# Recognition of PurS by a Nanobody: A Case Study in Loop Chemistry

The target is phosphoribosylformylglycinamidine synthase subunit PurS from Synergistales, in a sequence that may be one domain of the protein.

Target sequence: MRYRASLLIYLKEGVLDIQGRTILRSLHDLGYGEVQDVRVGKYLRITLEAADESAARRQAEAMCSDLLVNDLIEEYSLVVEEEGK

Starting nanobody, with both chains numbered sequentially: QVQLVESGGGLVQAGGSLRLSCAVSGRTFGVNFVGWFRQAPGKEREFVAGILLIDGRTYVADSAKGRFTISRDNAKNSVYLQMDSLKPEDTALYYCAAAVILFVSEISVSDNYNYWGQGTQVTVSS

Structure prediction before any mutation:
């Protein structure tokens, strides 16, 4: 069966976000002085074949551990849905 | 702690409309789904509609498809249930609830929701 894994990856609290700080400075230069903080993350939409939704989630979690997420500095949210239901 | 406050319930004639609101406040870390449930007297709580916060996808129970629409306003931290073409069988206490879901298949199971509002009554007269 075909599954969609929706994966949001973001920096842990307290981790320096250089890209977010650069965007914040640019927004201030453009006149958005009211902006207090910017934090940048990644949203991945992954389509995969698996026997069931638990198997699809296990495969997606393995991909997070092996490649997609640096667990020293990042957290993630992962939701699995069968496609075409 | 997440806090949910429902509003917008009331008495309406069959065929009418109501818009329910759920104000979401407090610490929302980890919460990724907001749903509406309803409970009629003598019946179990049933899922009505919900929204996945990561990307705004919506899910509507078969009994409400084509009649109810769920939406959100991130600026007001609120989730809305627009109920159109109301029927007497829609009469119930409507609850807003929030969860950390792992699978979309689990959104209809009330035991998977960790945070609940106090409910707002909807009464549809025939």
């Amino acid at each position: 069966m075909r599954y969609r894994a929706s994966l949001l990856i973001y920096l842990k609290e307290g981790v320096l976000d250089i890209q977010g700080r650069t965007i914040l400075r640019s927004l201030h230069d453009l006149g958005y002085g009211e902006v207090q903080d910017v934090r940048v993350g990644k949203y991945l939409r992954i389509t995969l074949e698996a026997a069931d939704e638990s198997a699809a989630r296990r495969q997606a979690e393995a991909m997070c551990s092996d490649l997609l997420v640096n667990d020293l500095i990042e957290e993630y949210s992962l939701v699995v849905e069968e496609e075409g239901k | 702690q997440v806090q949910l406050v429902e509003s917008g319930g009331g008495l309406v004639q069959a065929g009418g409309s109501l818009r329910l609101s759920c104000a979401v406040s407090g610490r929302t870390f980890g919460v990724n789904f907001v749903g509406w449930f309803r409970q009629a007297p003598g019946k179990e709580r049933e899922f009505v509609a919900g929204i996945l916060l990561i990307d705004g996808r919506t899910y509507v129970a078969d009994s409400a498809k084509g009649r109810f629409t769920i939406s959100r306003d991130n600026a007001k931290n609120s989730v809305y249930l627009q109920m159109d073409s109301l029927k007497p069988e829609d009469t119930a206490l409507y609850y807003c609830a929030a969860a950390v879901i792992l699978f979309v298949s689990e959104i209809s199971v009330s035991d998977n929701y960790n945070y609940w509002g106090q409910g707002t009554q909807v009464t549809v007269s025939s």

The structures and binding effects described here are computed, not measured, and experiments could show something different.

## Apolar positions across the three loops

Step 1 combines three mutations in the nanobody: F29M in CDR1, Y59I in CDR2 and F103L in CDR3. In the starting design, none of these residues can be assigned a dependable contact, because the model does not place the nanobody on the target with confidence. F29M, Y59I and F103L / the target: no effect predicted. The starting design remains the incumbent. The variant is no more firmly placed than its parent, so there are no contacts from which to explain the result. All three changes exchange one largely apolar side chain for another.

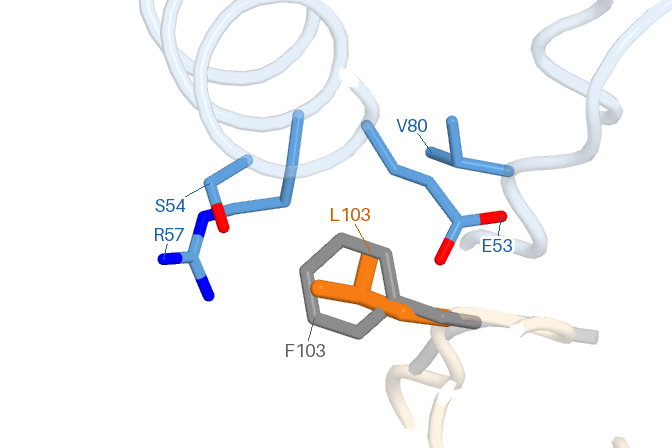
Close-up of F103L near target residues E53, S54, R57 and V80, with the old side chain in gray, the new one in orange and the target in blue. Here and below, any dashes link polar atoms that lie close in one sampled model; the text goes by what most predictions agree on, which may be fewer bonds.

Step 2 makes two mutations in CDR1, F29V and N32M. The old phenylalanine and asparagine again have no reliable contacts to describe. Our model estimates that the pair boosts binding, and the double mutant becomes the incumbent. The binding pose can now be read: V29 rests against the target's Y10, and M32 lies against S77 and V79. A likely reason is that M32 offers an apolar side chain to V79 where N32 offered a polar one. The two mutations arrive together, however, so their shares cannot be separated.

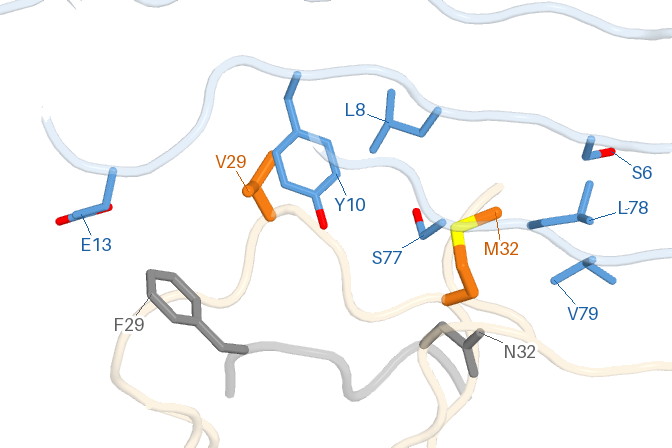
Close-up of N32M and F29V near target residues S6, L8, Y10, E13, S77, L78 and V79.

## The CDR3 strand and the CDR1 turn

Step 3 tests V104F in CDR3. In the incumbent, V104 pairs backbone to backbone with the target's V80, while its side chain lies against E81. The complex between the target and the V104F variant is predicted to bind far less tightly than the incumbent, which is kept. The model no longer settles on a dependable pose, so no new contacts can be assigned to F104. Phenylalanine is much larger than valine, and its bulk may be hard to fit where the backbones run so close together.

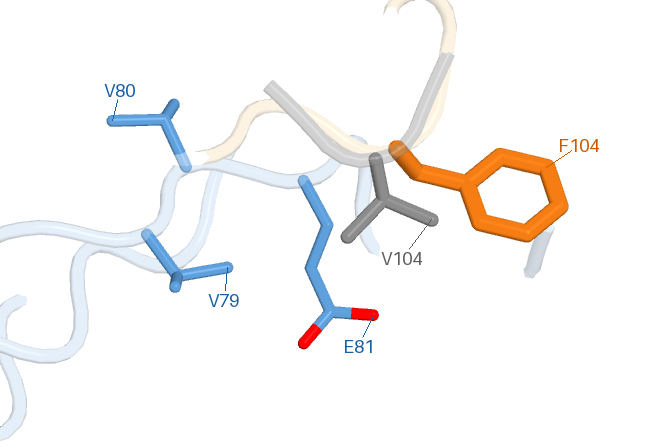
Close-up of V104F, laid onto the earlier design's pose, near target residues V79, V80 and E81.

Step 4 tests G30D in CDR1. G30 has no side chain to offer, but its backbone hydrogen-bonds to the target's S77. Carrying G30D, the complex with the target is predicted to be far less stable than the incumbent, which stays in place. Confidence in the pose is lost, and the S77 bond can no longer be counted on. The probable problem is charge: the target has acidic residues, E13 and E75, in this region, and aspartate brings another negative group towards them.

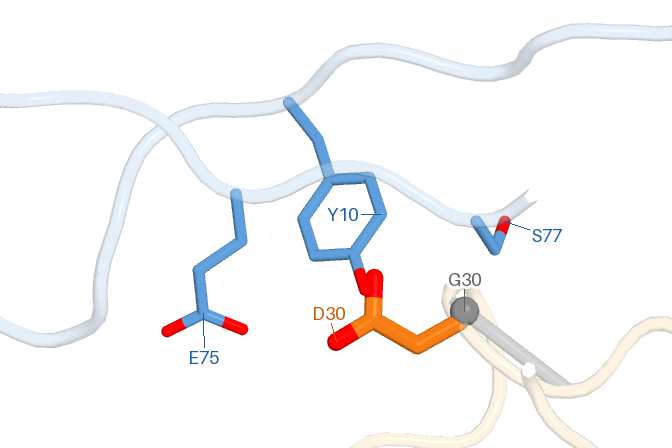
Close-up of G30D, laid onto the earlier design's pose, near target residues Y10, E75 and S77.

## CDR2 and the middle of CDR3

Step 5 joins two CDR2 mutations, L52F and I54L, to F103R in CDR3. In the incumbent, L52 sits against the target's V79, I54 against Y43, and F103 against E53, R57 and V80. For this binder, the trio is predicted to hinder binding severely, and the incumbent stands. None of the three new residues has a trustworthy contact. One plausible contributor is F103R, which would bring a positive charge close to the target's own R57. The set was not taken apart, so the blame cannot be assigned to any one change.

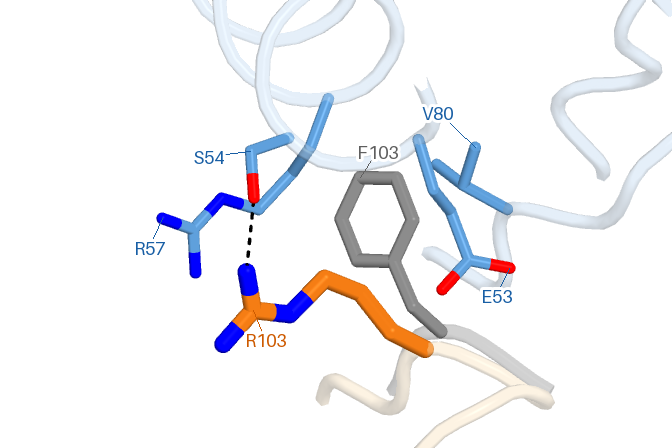
Close-up of F103R near target residues E53, S54, R57 and V80.

Step 6 tests L102F in CDR3. L102 contributes through its backbone, which pairs with the backbones of the target's L78 and V80. L102F / the target: strongly unfavorable, as predicted by the model. The incumbent is retained. The pose becomes unreliable, so the fate of the pairing cannot be followed directly. The bulkier aromatic ring may disturb the local backbone arrangement, though the contacts alone do not prove it.

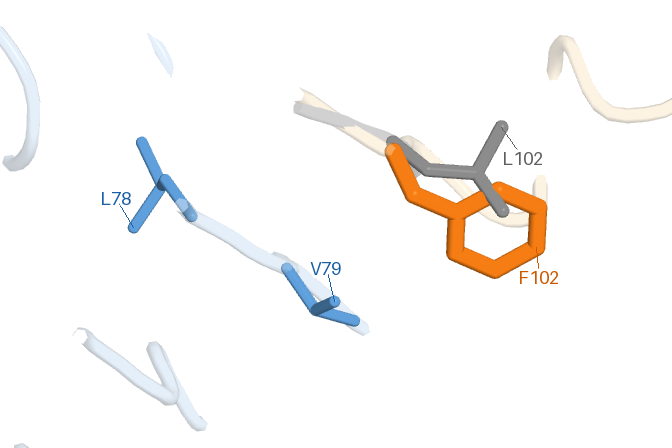
Close-up of L102F near target residues L78 and V79.

## Charged positions and the CDR3 tip

Step 7 combines R27V in CDR1 with R57N in CDR2. The nanobody's R27 is busy: it lies against the target's Y10 and E13, hydrogen-bonds to the backbone of L11, and forms salt bridges with E13 and E75. The nanobody's R57 forms a salt bridge with E81, although it also sits near the like-charged R4. Our model estimates that the two mutations together greatly diminish binding, and the incumbent is unchanged. Neither new residue has a dependable contact. Valine and asparagine are both uncharged, so neither can replace the lost salt bridges, which probably matters on this acidic surface. The cost of each change remains unknown.

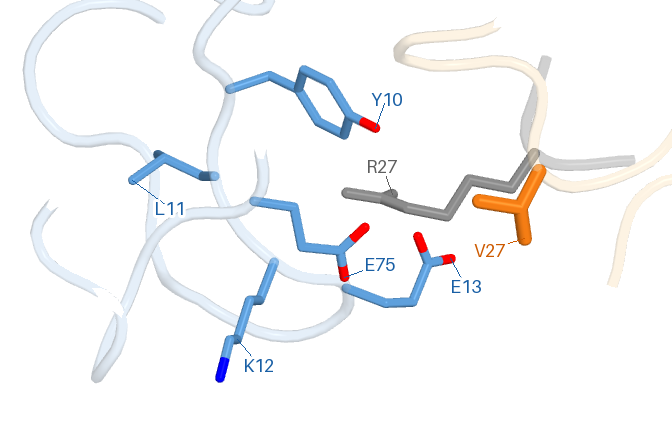
Close-up of R27V, laid onto the earlier design's pose, near target residues Y10, L11, K12, E13 and E75.

Step 8 tests F103N in CDR3. F103 lies against the target's E53, R57 and V80. The complex between the target and the F103N variant is predicted to bind more tightly than the incumbent, and F103N is carried forward. N103 keeps its contact with E53 and R57 but gives up V80. Nearby, the backbone of the nanobody's S105 gains a hydrogen bond to E53, while E106 loses both its salt bridge with R57 and its like-charge proximity to E53. A small polar side chain plausibly suits these charged neighbors better than a large aromatic one.

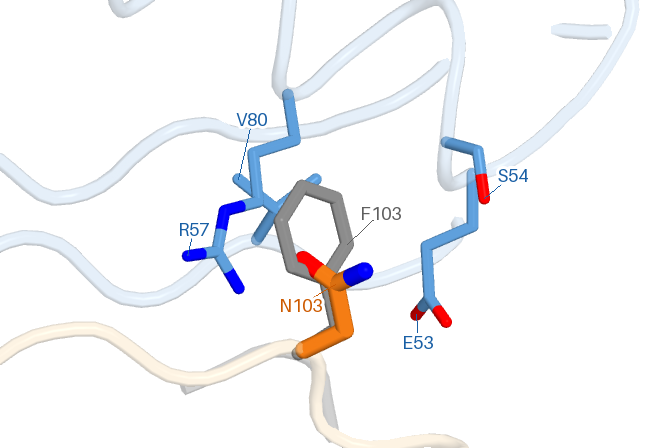
Close-up of F103N near target residues E53, S54, R57 and V80.

Step 9 tests I107R, further along CDR3. I107 has no lasting contact with the target. Carrying I107R, the complex with the target is predicted to be as stable as the incumbent, which is kept. R107 makes no lasting contact either. Small shifts appear elsewhere: M32 exchanges L78 for S6, Y59 gains a hydrogen bond to E81, and the nanobody's D55 comes near the like-charged E81. An unchanged result is reasonable for a side chain that does not engage the target before or after the mutation.

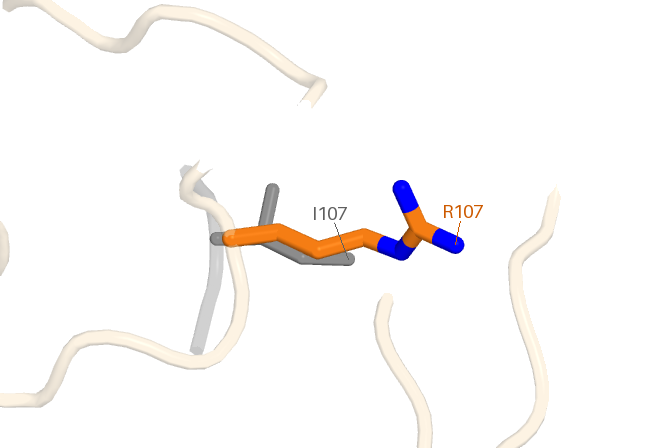
Close-up of I107R, where no target residue is close enough to be drawn.

## The CDR3 pairing strand

Step 10 tests L102Y. As before, L102 pairs through its backbone with the target's L78 and V80. For this binder, L102Y is predicted to hinder binding severely, and the incumbent remains. The pose is again too uncertain to assign contacts to Y102. Tyrosine, like the phenylalanine tried here earlier, is a bulky aromatic residue, so size is a plausible common cause. Its added hydroxyl group brings no predicted rescue.

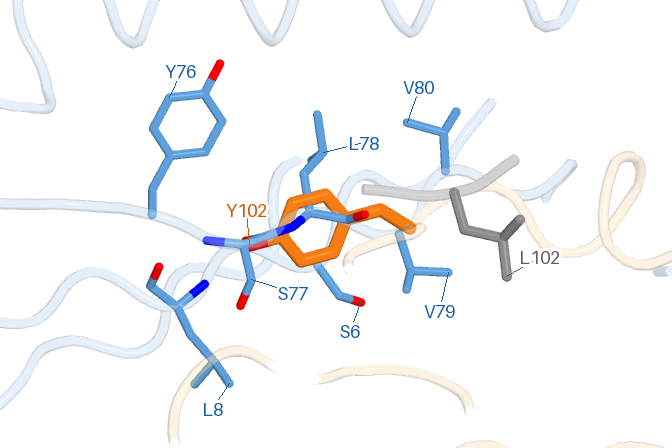
Close-up of L102Y, laid onto the earlier design's pose, near target residues S6, L8, Y76, S77, L78, V79 and V80.

Step 11 makes three CDR3 mutations, V100R, N112S and N114D. V100 lies against the target's S77 and pairs backbone to backbone with L78; N112 and N114 have no lasting target contact. V100R, N112S and N114D / the target: favorable, as predicted by the model. The triple mutant becomes the incumbent. R100 keeps the L78 pairing and adds a hydrogen bond to Y10 and a salt bridge with E75, while S112 and D114 still make no lasting contact. M32 loses L78, and N103 loses R57. The positive charge of R100 opposite E75 is the likeliest source of the gain, but the three mutations were not tested apart.

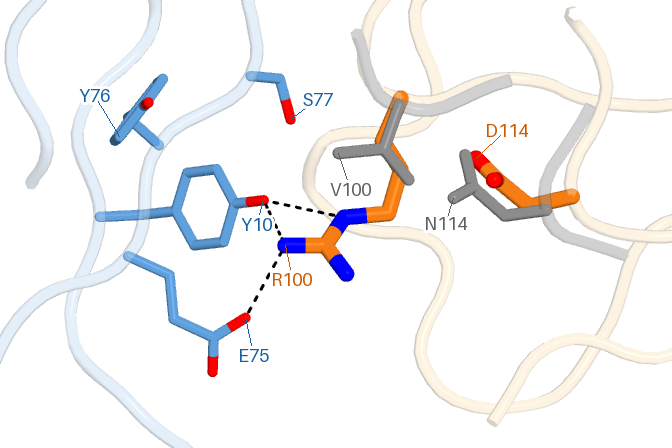
Close-up of V100R and N114D near target residues Y10, E75, Y76 and S77.

## The CDR1 and CDR2 rim, with position 103

Step 12 combines R27L and G30P in CDR1 with R57K in CDR2. R27 hydrogen-bonds to the backbone of the target's L11, lies against E13 and forms a salt bridge with E75. G30 makes its backbone bond to S77, and the nanobody's R57 holds E81 while sitting near R4. Our model estimates that the trio greatly diminishes binding, so the incumbent is kept. L27 has no lasting contact, and K57 has only a marginal one with E81. P30 keeps the S77 bond and touches Y10. M32 gains S6, L8 and L78, yet R100 loses its salt bridge with E75. The uncharged L27 cannot replace the salt bridge made by R27, which may account for part of the loss.

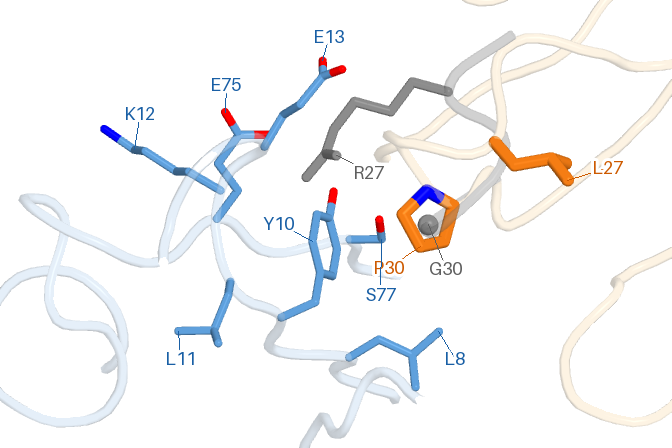
Close-up of R27L and G30P near target residues L8, Y10, L11, K12, E13, E75 and S77.

Step 13 tests N103F, which restores the starting residue. N103 now lies against the target's E53 alone. The complex between the target and the N103F variant is predicted to bind less tightly than the incumbent, which stands. F103 reaches both E53 and R57, but S105 loses its backbone bond to E53, and R100 loses its salt bridge with E75. Here too, the large apolar ring seems less suited than asparagine to charged surroundings, even though it touches more of them.

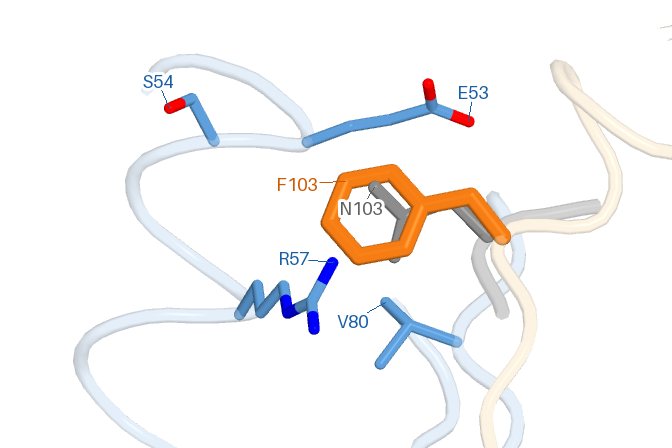
Close-up of N103F near target residues E53, S54, R57 and V80.

Step 14 combines N103F with G30S in CDR1 and R57K in CDR2. The old residues are those just described: G30 bonds to S77 through its backbone, the nanobody's R57 forms a salt bridge with E81 near R4, and N103 meets E53. Carrying the three mutations, the complex with the target is predicted to be far less stable than the incumbent, which is retained. S30 keeps the backbone bond, and K57 keeps the salt bridge. F103 touches E53, R57 and V80. R100 gains the backbone of Y76 and contact with S77 but loses E75; E106 regains a salt bridge with R57, and S105 loses its backbone bond to E53. N103F is a reasonable suspect, given its predicted cost when made alone.

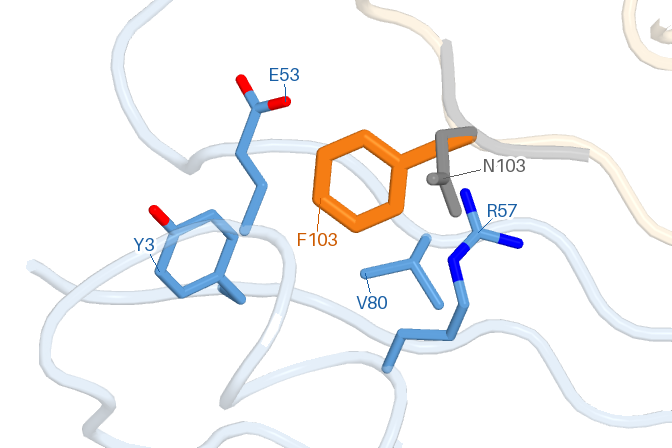
Close-up of N103F near target residues Y3, E53, R57 and V80.

Step 15 pairs R27S in CDR1 with S105D in CDR3. R27 engages L11, E13 and E75 as before, while S105 hydrogen-bonds to E53 through both its backbone and its side chain. For this binder, the pair is predicted to hinder binding, and the incumbent is unchanged. S27 has only a glancing contact with E13. D105 keeps the backbone bond and lies against E53, but now places one negative charge beside another. N103 regains contact with R57. Loss of favorable charge at 27 and repulsion at 105 point the same way, and the test cannot separate them.

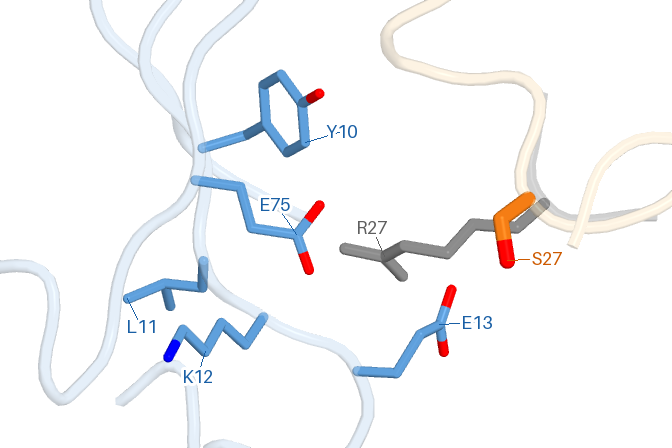
Close-up of R27S near target residues Y10, L11, K12, E13 and E75.

Step 16 combines G30S, R57K and I107R, one mutation in each loop. G30 has its backbone bond to S77, the nanobody's R57 has its salt bridge with E81 and its like-charged neighbor R4, and I107 has no lasting contact. G30S, R57K and I107R / the target: favorable, as predicted by the model. The triple mutant becomes the incumbent. S30 keeps the backbone bond. K57 keeps E81 and adds a hydrogen bond to the backbone of K85, while R107 still has no lasting contact. M32 gains S6 and L8, Y59 gains a hydrogen bond to E81, and R100 loses its salt bridge with E75. The added K57 bond is a plausible contributor, although no single mutation can be credited.

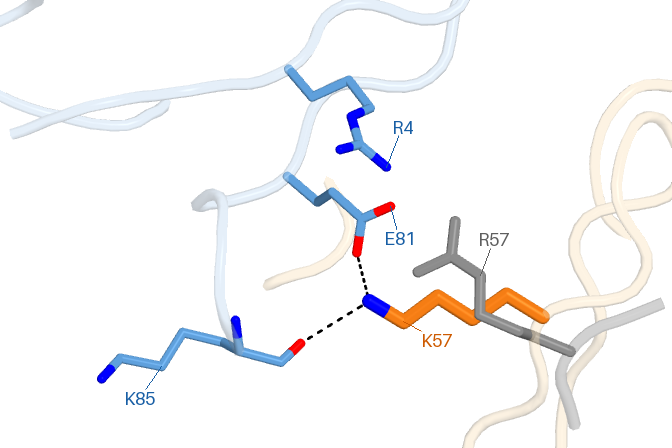
Close-up of R57K near target residues R4, E81 and K85.

Step 17 combines V29T in CDR1, Y59F in CDR2 and E106R in CDR3. V29 rests against the target's Y10, Y59 hydrogen-bonds to E81, and E106 has only a slight contact with E53. Our model estimates that the trio greatly diminishes binding, and the incumbent is kept. No dependable contacts can be assigned to the new residues. Phenylalanine lacks the hydroxyl group that lets tyrosine hydrogen-bond to E81, which may explain part of the loss, but the three effects remain entangled.

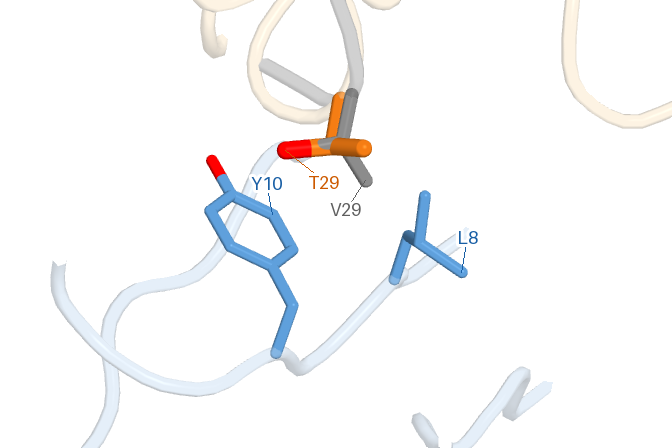
Close-up of V29T, laid onto the earlier design's pose, near target residues L8 and Y10.

## The assembled interface

The best design overall is the incumbent from step 16. It is predicted to bind far better than the starting nanobody, and the model places its interface with confidence.

Final nanobody: QVQLVESGGGLVQAGGSLRLSCAVSGRTVSVMFVGWFRQAPGKEREFVAGILLIDGKTYVADSAKGRFTISRDNAKNSVYLQMDSLKPEDTALYYCAAARILNVSERSVSDSYDYWGQGTQVTVSS

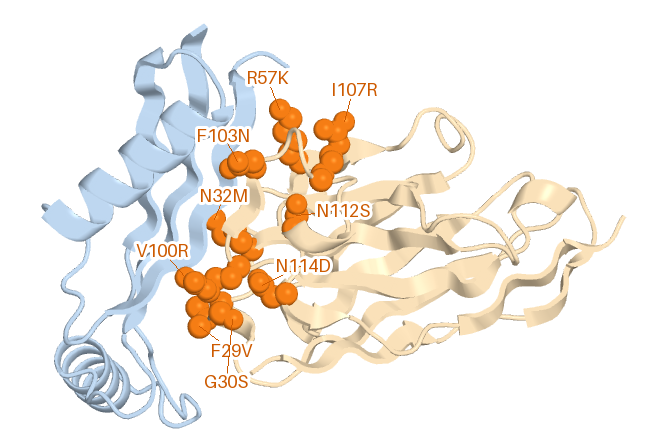
The whole final complex, with the target in pale blue, the binder in pale orange and the side chains that differ from the start as orange spheres.

## What this target wants from a binder

The predictions favor a CDR3 strand that pairs with the target's L78 and V80 through the backbones of positions 100, 102 and 104. Leucine at 102 and valine at 104 are best kept: both aromatics tried at 102, and phenylalanine at 104, are predicted to be very costly. Asparagine at 103 is favored over phenylalanine beside E53 and R57. Serine at 105 bonds to E53, where an added acid is a doubtful choice.

Around this strand, the target's acidic residues call for positive charge. Arginine at 27 meets E13 and E75, and every set of mutations that removes it is predicted to do worse, though never in isolation. Lysine at 57 serves E81 and the backbone of K85, and arginine at 100 appears in a favorable set. Position 30 needs its backbone bond to S77 and is compatible with serine, whereas aspartate is predicted to be very harmful.

The apolar patches want modest apolar side chains: valine at 29 against Y10, methionine at 32 against S6, L8, S77 and V79, leucine at 52 against V79, and isoleucine at 54 against Y43. Tyrosine at 59 adds a hydrogen bond to E81. The evidence for these positions comes from combined mutations, so it is suggestive only. Position 107 makes no lasting contact and appears free to vary.